# Interface review of a minibinder against leucine-responsive regulatory protein

Target, leucine-responsive regulatory protein: MALELDETDWRILRELQADGRITNIALANRIGLSAPPCLRRVRALEEAGLITRYTALVDEVRLGYGLTAFAMVRLHNQAEADLHAFENRILGWPLVREAYMLSGESDFILKCIARDLQGFQNFVLEELTAAPNVASVKTYLTIRRAKREPGVPISVAGPEGT

Starting minibinder, 87 residues: GEKLEQLLELLEEVAKERGFPEEIAERMVEELEKQAKRLGAEDPEMLLKVAFQVVADVADEYRDSGISSREFYRAFDELMKRFEAAQ

The predicted pose of the binder on its target:
């Protein structure tokens, strides 16, 4: 995408991606603007859809979700209607927090969260492997999270590195 | 240790009772022992997590065997129930 964002726009995006609760005054100070032009730029980024929404990351373990796992799913049939049917079923699974259609041997990868092994096993047995068109499931329990940085890496370099 | 040996025996029993081919049952038991020792898993919770991953890995390894992934996870469900009851 050929974006015409200037250096100030990129700095705003970087700050907001790191802390969506930053006040407009604090943001303006960090990027070298007064509050009114800073707010105008933030609103322009929101209206353009470059800032899609604000949300919070929570401490899953302290909230009682001690297990993160991934499931690779292969379907029997990969017609467009069959893929859409499985995508719709995924929407109804609250334990599935992210899902991606893949190119390759598996058709989907699901990022799942559960309270514990029992909860994940129940989901796999009663929902995932029982779902129509599911040919096989390969699961991966995670040992620990090595990194969690949602979003994209943002450079503050100007248009040609100025 | 003693809890690992108990889990290995239960896995063998469950796989036999559920009709898994001997080759597959042996594969699960061997892999469970290997991974549990490699990871130093001694407590029941960690042992069950290792067993779950072993069952998942072997299910994928034998995905073309005619045995469904679901049957492997059913076997794990039974294993977990028996092992937890013995604790």
């Amino acid at each position: 995408m050929a974006l015409e964002l200037d250096e100030t726009d990129w700095r705003i995006l970087r700050e907001l991606q790191a802390d969506g609760r930053i006040t407009n005054i604090a943001l303006a100070n960090r990027i070298g603007l007064s509050a009114p032009p800073c707010l105008r730029r933030v609103r322009a980024l929101e209206e353009a859809g470059l800032i899609t929404r604000y949300t919070a990351l929570v401490d899953e373990v302290r909230l009682g979700y001690g297990l993160t796992a991934f499931a690779m799913v292969r379907l029997h049939n990969q017609a467009e209607a069959d893929l859409h049917a499985f995508e719709n079923r995924i929407l109804g699974w609250p334990l599935v927090r992210e899902a991606y259609m893949l190119s390759g041997e598996s058709d989907f990868i699901l990022k799942c969260i559960a309270r514990d092994l029992q909860g994940f096993q129940n989901f796999v047995l009663e929902e995932l492997t029982a779902a129509p068109n599911v040919a096989s499931v390969k699961t991966y329990l995670t040992i620990r999270r090595a990194k969690r940085e949602p979003g994209v890496p943002i450079s503050v370099a100007g248009p040609e590195g100025t | 240790g003693e809890k690992l040996e108990q889990l290995l025996e239960l896995l063998e029993e469950v796989a036999k009772e559920r009709g898994f081919p001997e080759e597959i049952a042996e594969r699960m038991v061997e892999e469970l022992e290997k991974q549990a020792k490699r990871l130093g898993a001694e407590d029941p919770e960690m042992l069950l997590k290792v067993a779950f991953q072993v069952v998942a890995d072997v299910a994928d390894e034998y995905r073309d065997s005619g045995i469904s992934s679901r049957e492997f996870y059913r076997a794990f469900d039974e294993l977990m129930k028996r092992f937890e009851a013995a604790q």

The site on the target combines a helical surface, from Leu117 to Glu126, with a strand running from Ala135 to Leu141. Thr129 and Ala130 lie in the loop between them, while Glu105 and Arg74 form a charged patch.

The binder meets this surface with its third and fourth helices. Helix 3 follows the target strand, reaching it through Lys49, Phe52, Gln53 and Asp60, and Arg63 in the following loop faces the charged patch. Helix 4 touches the strand through Ser69 and Tyr73 and extends across the target's loop and helical surface.

All structures and binding effects described here are computed, and none has been measured. Each variant is compared with the parent sequence, meaning the best design up to that point.

## Helix 4 and its neighbours

F76L on the target: probably a wash, by prediction. In binder helix 4, Phe76 rests against target Leu117 and Gln121, whereas the smaller leucine only grazes Gln121. Binder Asp77 gains a hydrogen bond to target Gln118, and binder Phe52 loses its contact with target Thr139. The ring at position 76 appears dispensable, but the parent sequence stays as it is.

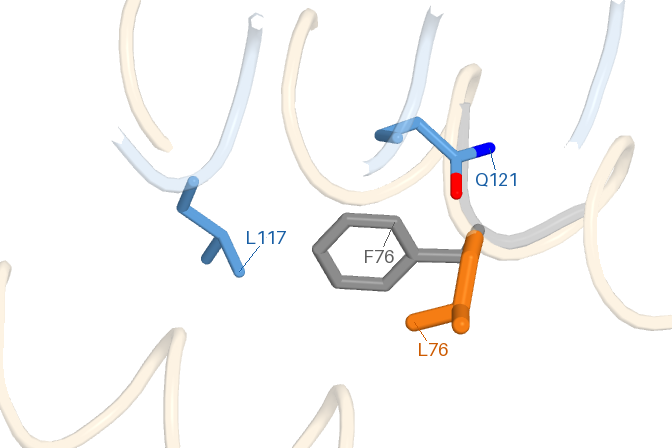
F76L beside target Leu117 and Gln121, with the old side chain in gray, the new one in orange and target residues in blue. Here and below, any dashes link polar atoms that lie close in one sampled model; some don't hold up in repeat predictions, and the text doesn't count them.

The R63Y+Y73V variant shows greatly reduced predicted binding. In the parent sequence, Arg63 forms a salt bridge with target Glu105. Binder Tyr73 lies against target Val124, Thr129 and Thr139 and hydrogen bonds to the strand. The variant has no reliable modelled placement, so its contacts cannot be read. Lost charge at 63 and lost reach at 73 could each contribute.

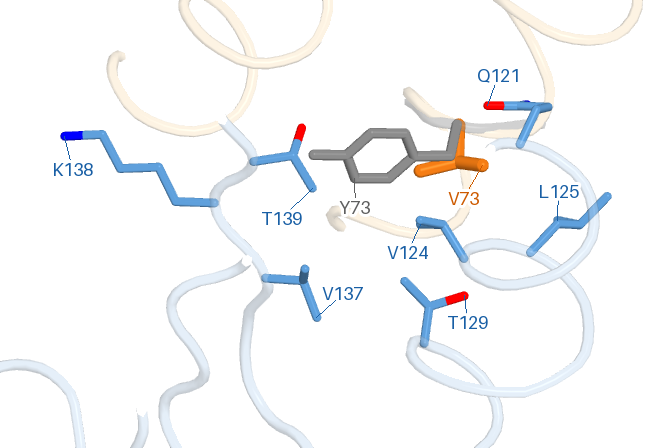
The Y73V change, with target residues including Val124, Thr129, Val137 and Thr139.

The binder bearing R70F+F76W is predicted to stick to the target far worse than the parent sequence. Arg70, on helix 4, lies along target Leu125, Thr129 and Ala130, hydrogen bonding to Thr129 and the Leu125 backbone. Phenylalanine cannot supply those bonds, and tryptophan adds bulk where Phe76 meets target Leu117 and Gln121. No dependable bound arrangement emerges, and the effects of the changes cannot be separated.

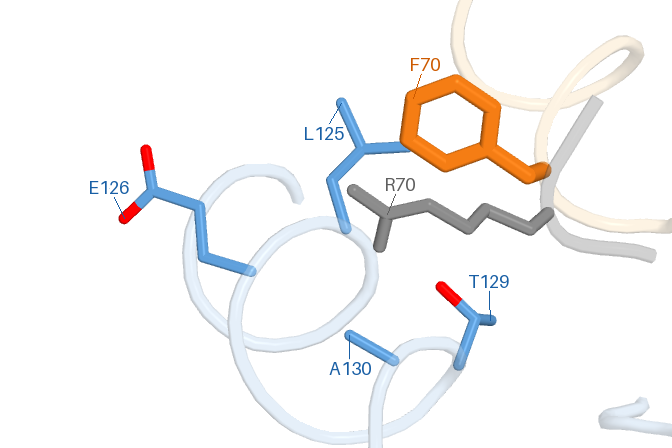
The R70F change beside target Leu125, Glu126, Thr129 and Ala130.

When L48N+Y73D is introduced into the parent sequence, predicted binding declines sharply. Leu48, on helix 3, only brushes target Leu117, while Tyr73 spans the target's helix and strand. Aspartate replaces that ring with a short, charged group, which seems a poor match for a partly nonpolar surface. The variant's position on the target is uncertain, however, and a cost from Asn48 cannot be excluded.

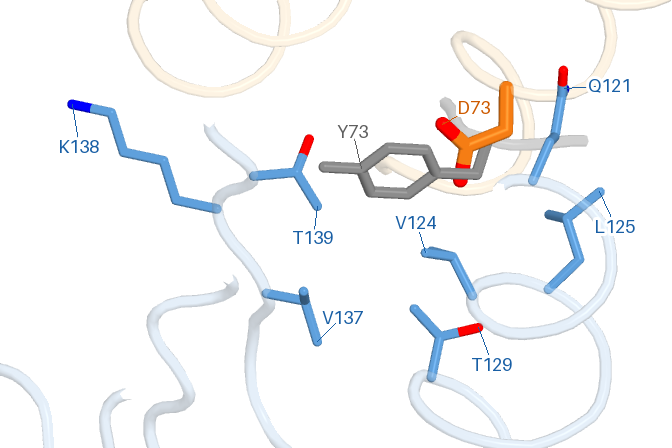
The Y73D change, with target residues including Gln121, Val124, Thr129 and Thr139.

## The strand's end and the target loops

Calculations indicate that K49I+R63H disfavors complex formation. On helix 3, Lys49 leans against target Leu141, but isoleucine only skims Leu141 and Leu117. In the binder loop, histidine gives up the salt bridge to target Glu105 and makes only marginal contact with target Arg74. Binder Tyr73 also loses its hydrogen bond to the target Thr139 backbone. Both replacements are shorter than the originals, and either could account for the decline.

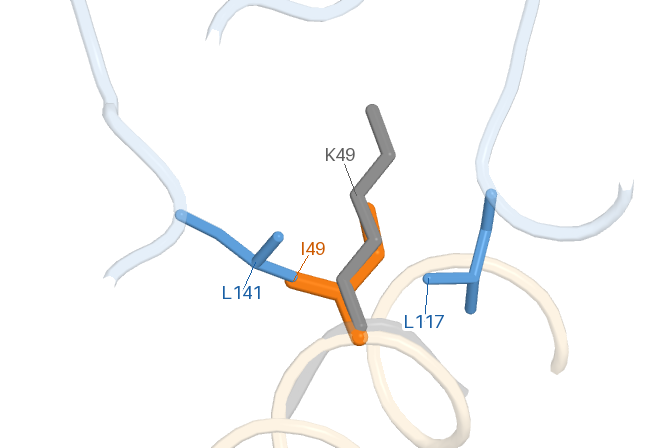
The K49I change beside target Leu117 and Leu141.

For R70E, the predicted binding verdict is strongly unfavorable. The binder's arginine donates hydrogen bonds to target Thr129 and the Leu125 backbone, and with glutamate the complex can no longer be modelled with confidence. A carboxylate cannot donate those bonds, and it may also be repelled by nearby target Glu126. This suggests a need for a long, positive donor at position 70, consistent with the earlier variant containing Phe70.

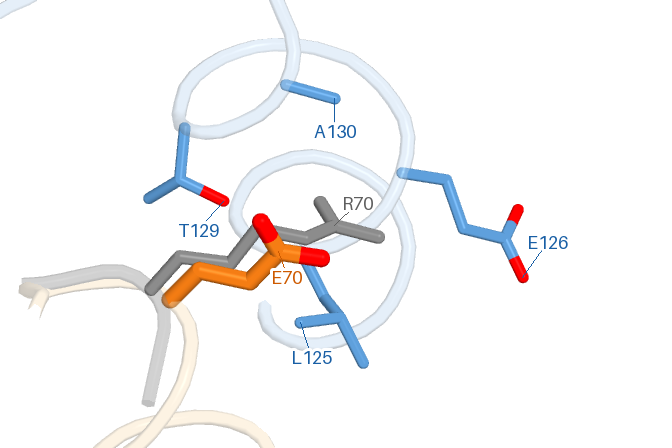
R70E beside target Leu125, Glu126, Thr129 and Ala130.

K49F+F76M on the target: a probable improvement in computed binding. Binder Phe49 keeps the contact with target Leu141, offering an aromatic face where lysine offers a flexible, charged chain. Met76 gives up the old ring's packing against target Leu117 and only brushes Gln121, while binder Phe52 loses its contact with target Thr139. A better hydrophobic match at Leu141 is plausible, but neither change is tested alone. Both are carried into the new parent sequence.

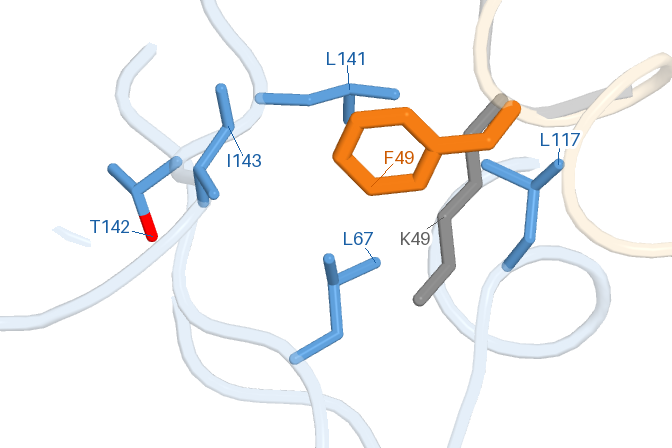
The K49F change among target Leu67, Leu117, Leu141, Thr142 and Ile143.

## Along the target strand

The S69L variant shows much weaker predicted binding. Ser69, early in helix 4, sits against target Ser136 and hydrogen bonds to the Val137 backbone. Leucine touches target Thr129, Ser136 and Val137 but cannot make that bond. Binder Arg70 stops packing against target Leu125, and binder Tyr73 trades a hydrogen bond to target Thr139 for contact with Thr129. The larger side chain appears to remove a polar anchor and disturb its neighbours.

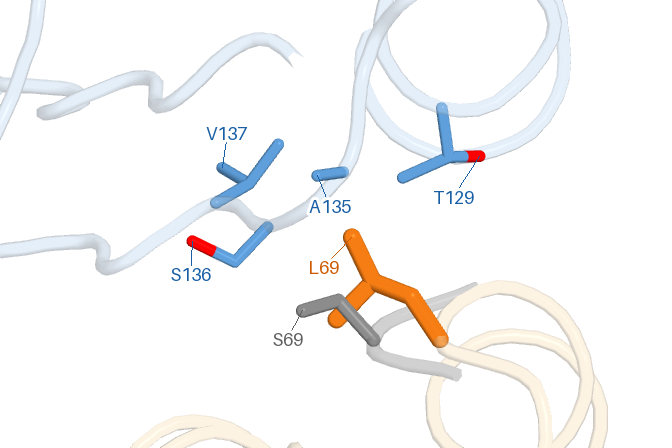
S69L beside target Thr129, Ala135, Ser136 and Val137.

The binder bearing A56N is expected to hold the target less well than the parent sequence. Ala56, on helix 3, scarcely reaches target Lys138 and Thr139. Asparagine presses against both and hydrogen bonds to the backbone and side chain of Thr139. Binder Tyr73 and Met76 also gain packing, against target Thr129 and Gln121 respectively. These added contacts do not explain the decline, though crowding or the cost of burying an amide might.

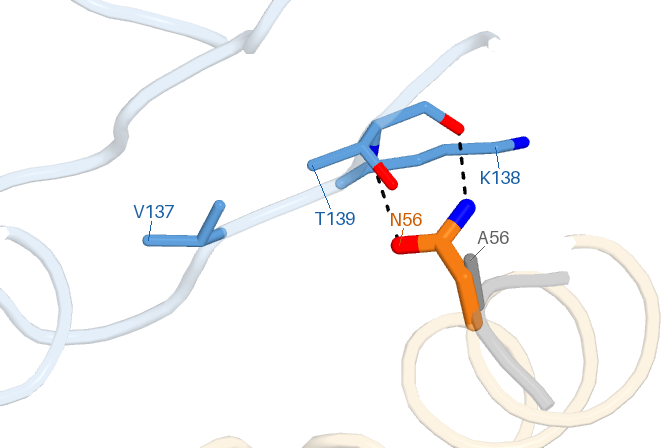
A56N beside target Val137, Lys138 and Thr139.

## The charged patch and the helical surface

When R63Y alone is introduced into the parent sequence, modelled binding declines. Tyrosine in the binder loop rests against target Arg74 and removes the close approach of like charges, but it forfeits the salt bridge with target Glu105. That charge pair seems to be worth more than the new packing and the relief from repulsion.

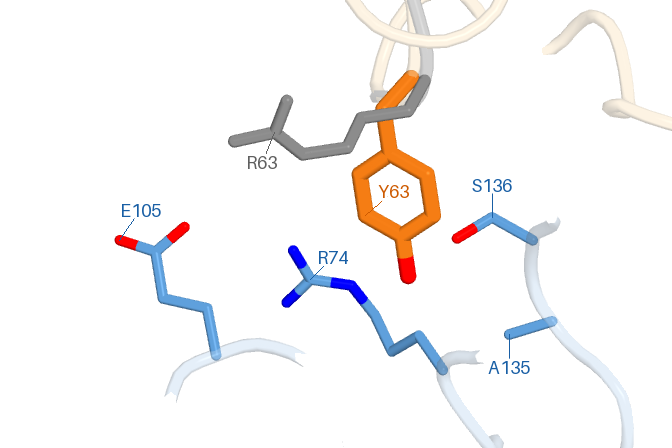
R63Y beside target Arg74, Glu105, Ala135 and Ser136.

Calculations indicate that Y73D by itself strongly disfavors complex formation. The binder backbone at this position still hydrogen bonds to target Gln121. Gone are the ring's packing against target Val124 and Thr139 and the hydroxyl's bonds to Thr139. The change is therefore damaging even without L48N. Tyrosine probably suits the spot because its ring covers nonpolar surface while delivering a polar tip to the strand, which neither aspartate nor valine can match.

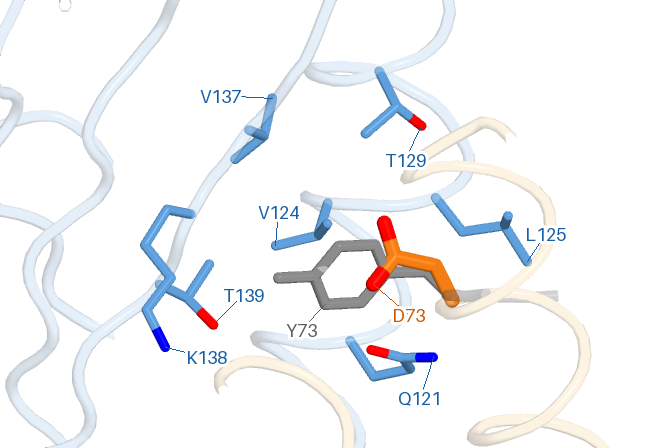
Y73D, with target residues including Gln121, Val124, Val137 and Thr139.

For R63K, the predicted binding verdict is neutral. Lysine preserves the binder loop's salt bridge with target Glu105 and no longer sits close to target Arg74. Set beside the tyrosine and histidine variants, this suggests that positive charge matters more here than arginine's particular shape. The parent sequence keeps Arg63.

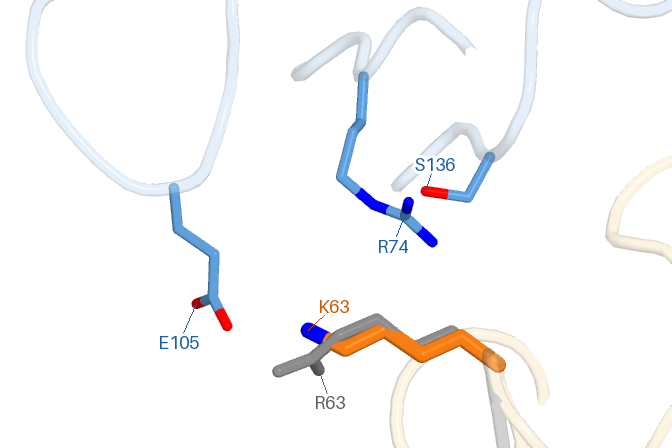
R63K beside target Arg74, Glu105 and Ser136.

M80R on the target: a probable impairment of predicted binding. Met80, on helix 4, lies across target Leu117, Gln118 and Gln121. Arginine keeps the Gln118 contact and hydrogen bonds to Gln121, but no longer packs against Leu117. Binder Tyr73 loses its backbone bond to target Gln121 while gaining one to the target Val137 backbone. The new polar contacts apparently do not repay the loss of methionine's nonpolar fit.

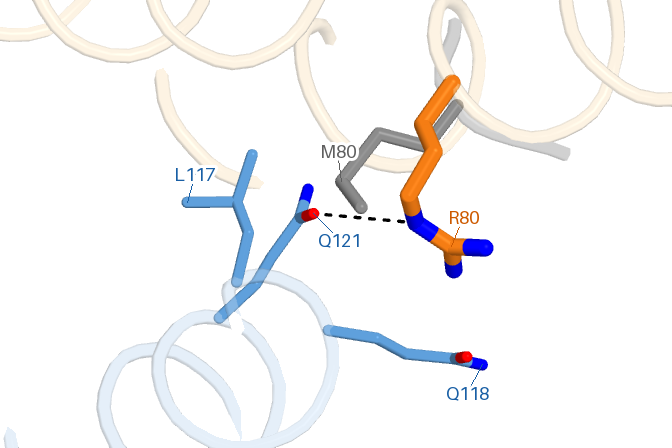
M80R beside target Leu117, Gln118 and Gln121.

## Helix 3 opposite target Lys138 and Thr139

The D60P variant shows a steep drop in predicted binding. Binder Asp60 lies against target Lys138 and forms a salt bridge with it, whereas proline retains only the packing. Binder Arg70 also loses its hydrogen bond to target Thr129. Proline lacks the backbone NH that a helix normally uses, so distortion of helix 3 may add to the cost of the missing charge.

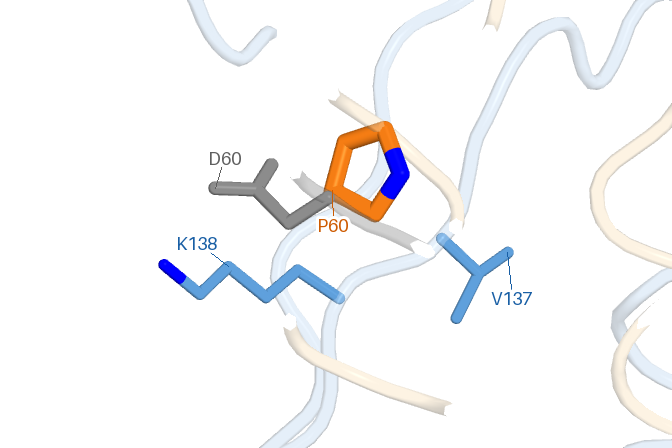
D60P beside target Val137 and Lys138.

The binder bearing D57T is predicted to stick less well than the parent sequence. Asp57 makes only glancing contact with target Lys138, and threonine has no consistent contact with the target. So small a difference hardly explains the result. Aspartate may attract Lys138 at a distance, or the branched threonine may suit the helix poorly.

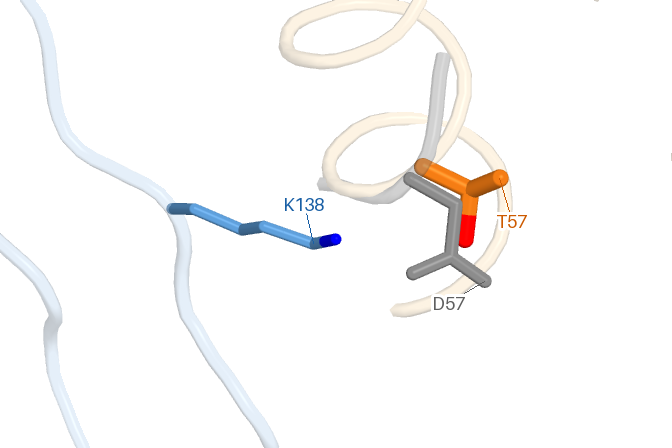
D57T beside target Lys138.

When A56S is introduced into the parent sequence, predicted binding improves. Where alanine hardly meets the strand, serine hydrogen bonds to the backbone and side chain of target Thr139. Binder Phe52 regains its packing against that threonine. Binder Tyr73 gives up a bond to Thr139 but gains contact with target Thr129 and a bond to the Val137 backbone. Asparagine bonds to Thr139 in a similar way yet fares worse, so serine's advantage probably lies in doing so with little added bulk. A56S joins the parent sequence.

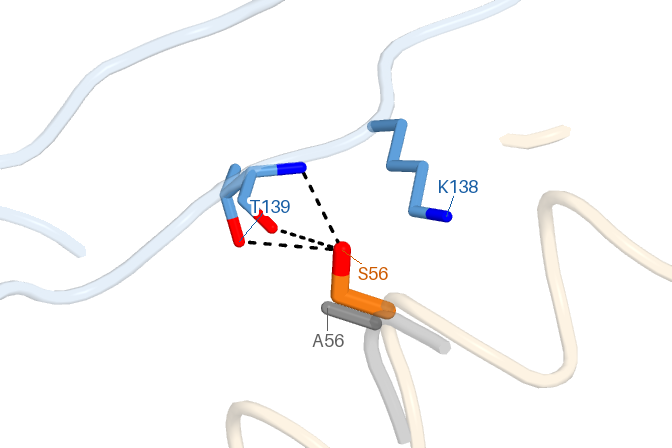
A56S beside target Lys138 and Thr139.

## Helix 1

Calculations indicate that E9S+L10F is neutral toward complex formation. Both positions lie in binder helix 1, and neither engages the target consistently before or after the changes. This fits the lack of an effect, and the pair is not carried forward.

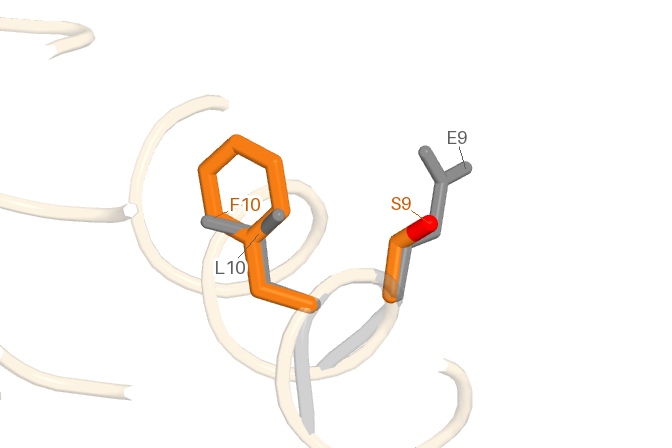
E9S+L10F, with no target residue near enough to be drawn.

## The whole interface

The best design overall carries K49F+A56S+F76M. It is predicted to bind far better than the starting minibinder, and its interface is modelled with confidence.

Final sequence: GEKLEQLLELLEEVAKERGFPEEIAERMVEELEKQAKRLGAEDPEMLLFVAFQVVSDVADEYRDSGISSREFYRAMDELMKRFEAAQ

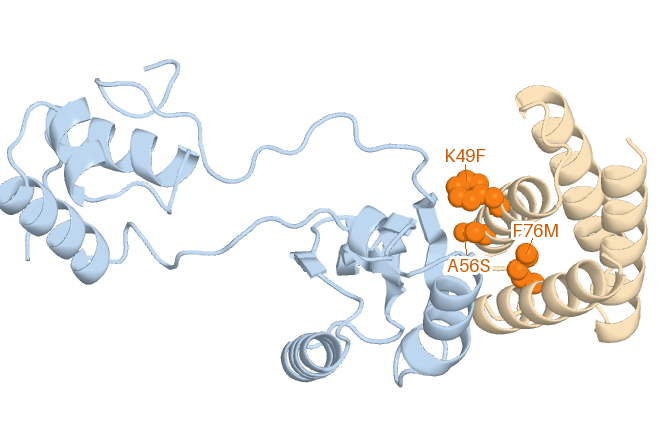
The final complex, with the target in pale blue, the binder in pale orange and the side chains changed by K49F+A56S+F76M as orange spheres.

The predictions favor a binder that meets the target strand with compact hydrogen bonding groups and covers the adjoining surface with nonpolar ones. Serine suits binder positions 56 and 69, opposite target Thr139 and Val137. Tyrosine at 73 links the target's helix and strand, and arginine at 70 supplies donors around target Leu125 and Thr129. Binder Phe52 packs broadly between target Leu117 and Leu141, and binder Gln53 bonds to the strand backbone, although no variant tests either.

Around this center, the predictions favor methionine at binder position 80, aspartates at 57 and 60 near target Lys138, and arginine or lysine at 63 for target Glu105. Binder Phe49 and Met76 are supported as a pair, and position 76 also tolerates leucine in the starting design. The predictions argue against larger side chains at 56 or 69, acidic ones at 70 or 73, loss of positive charge at 63, arginine at 80 and proline at 60.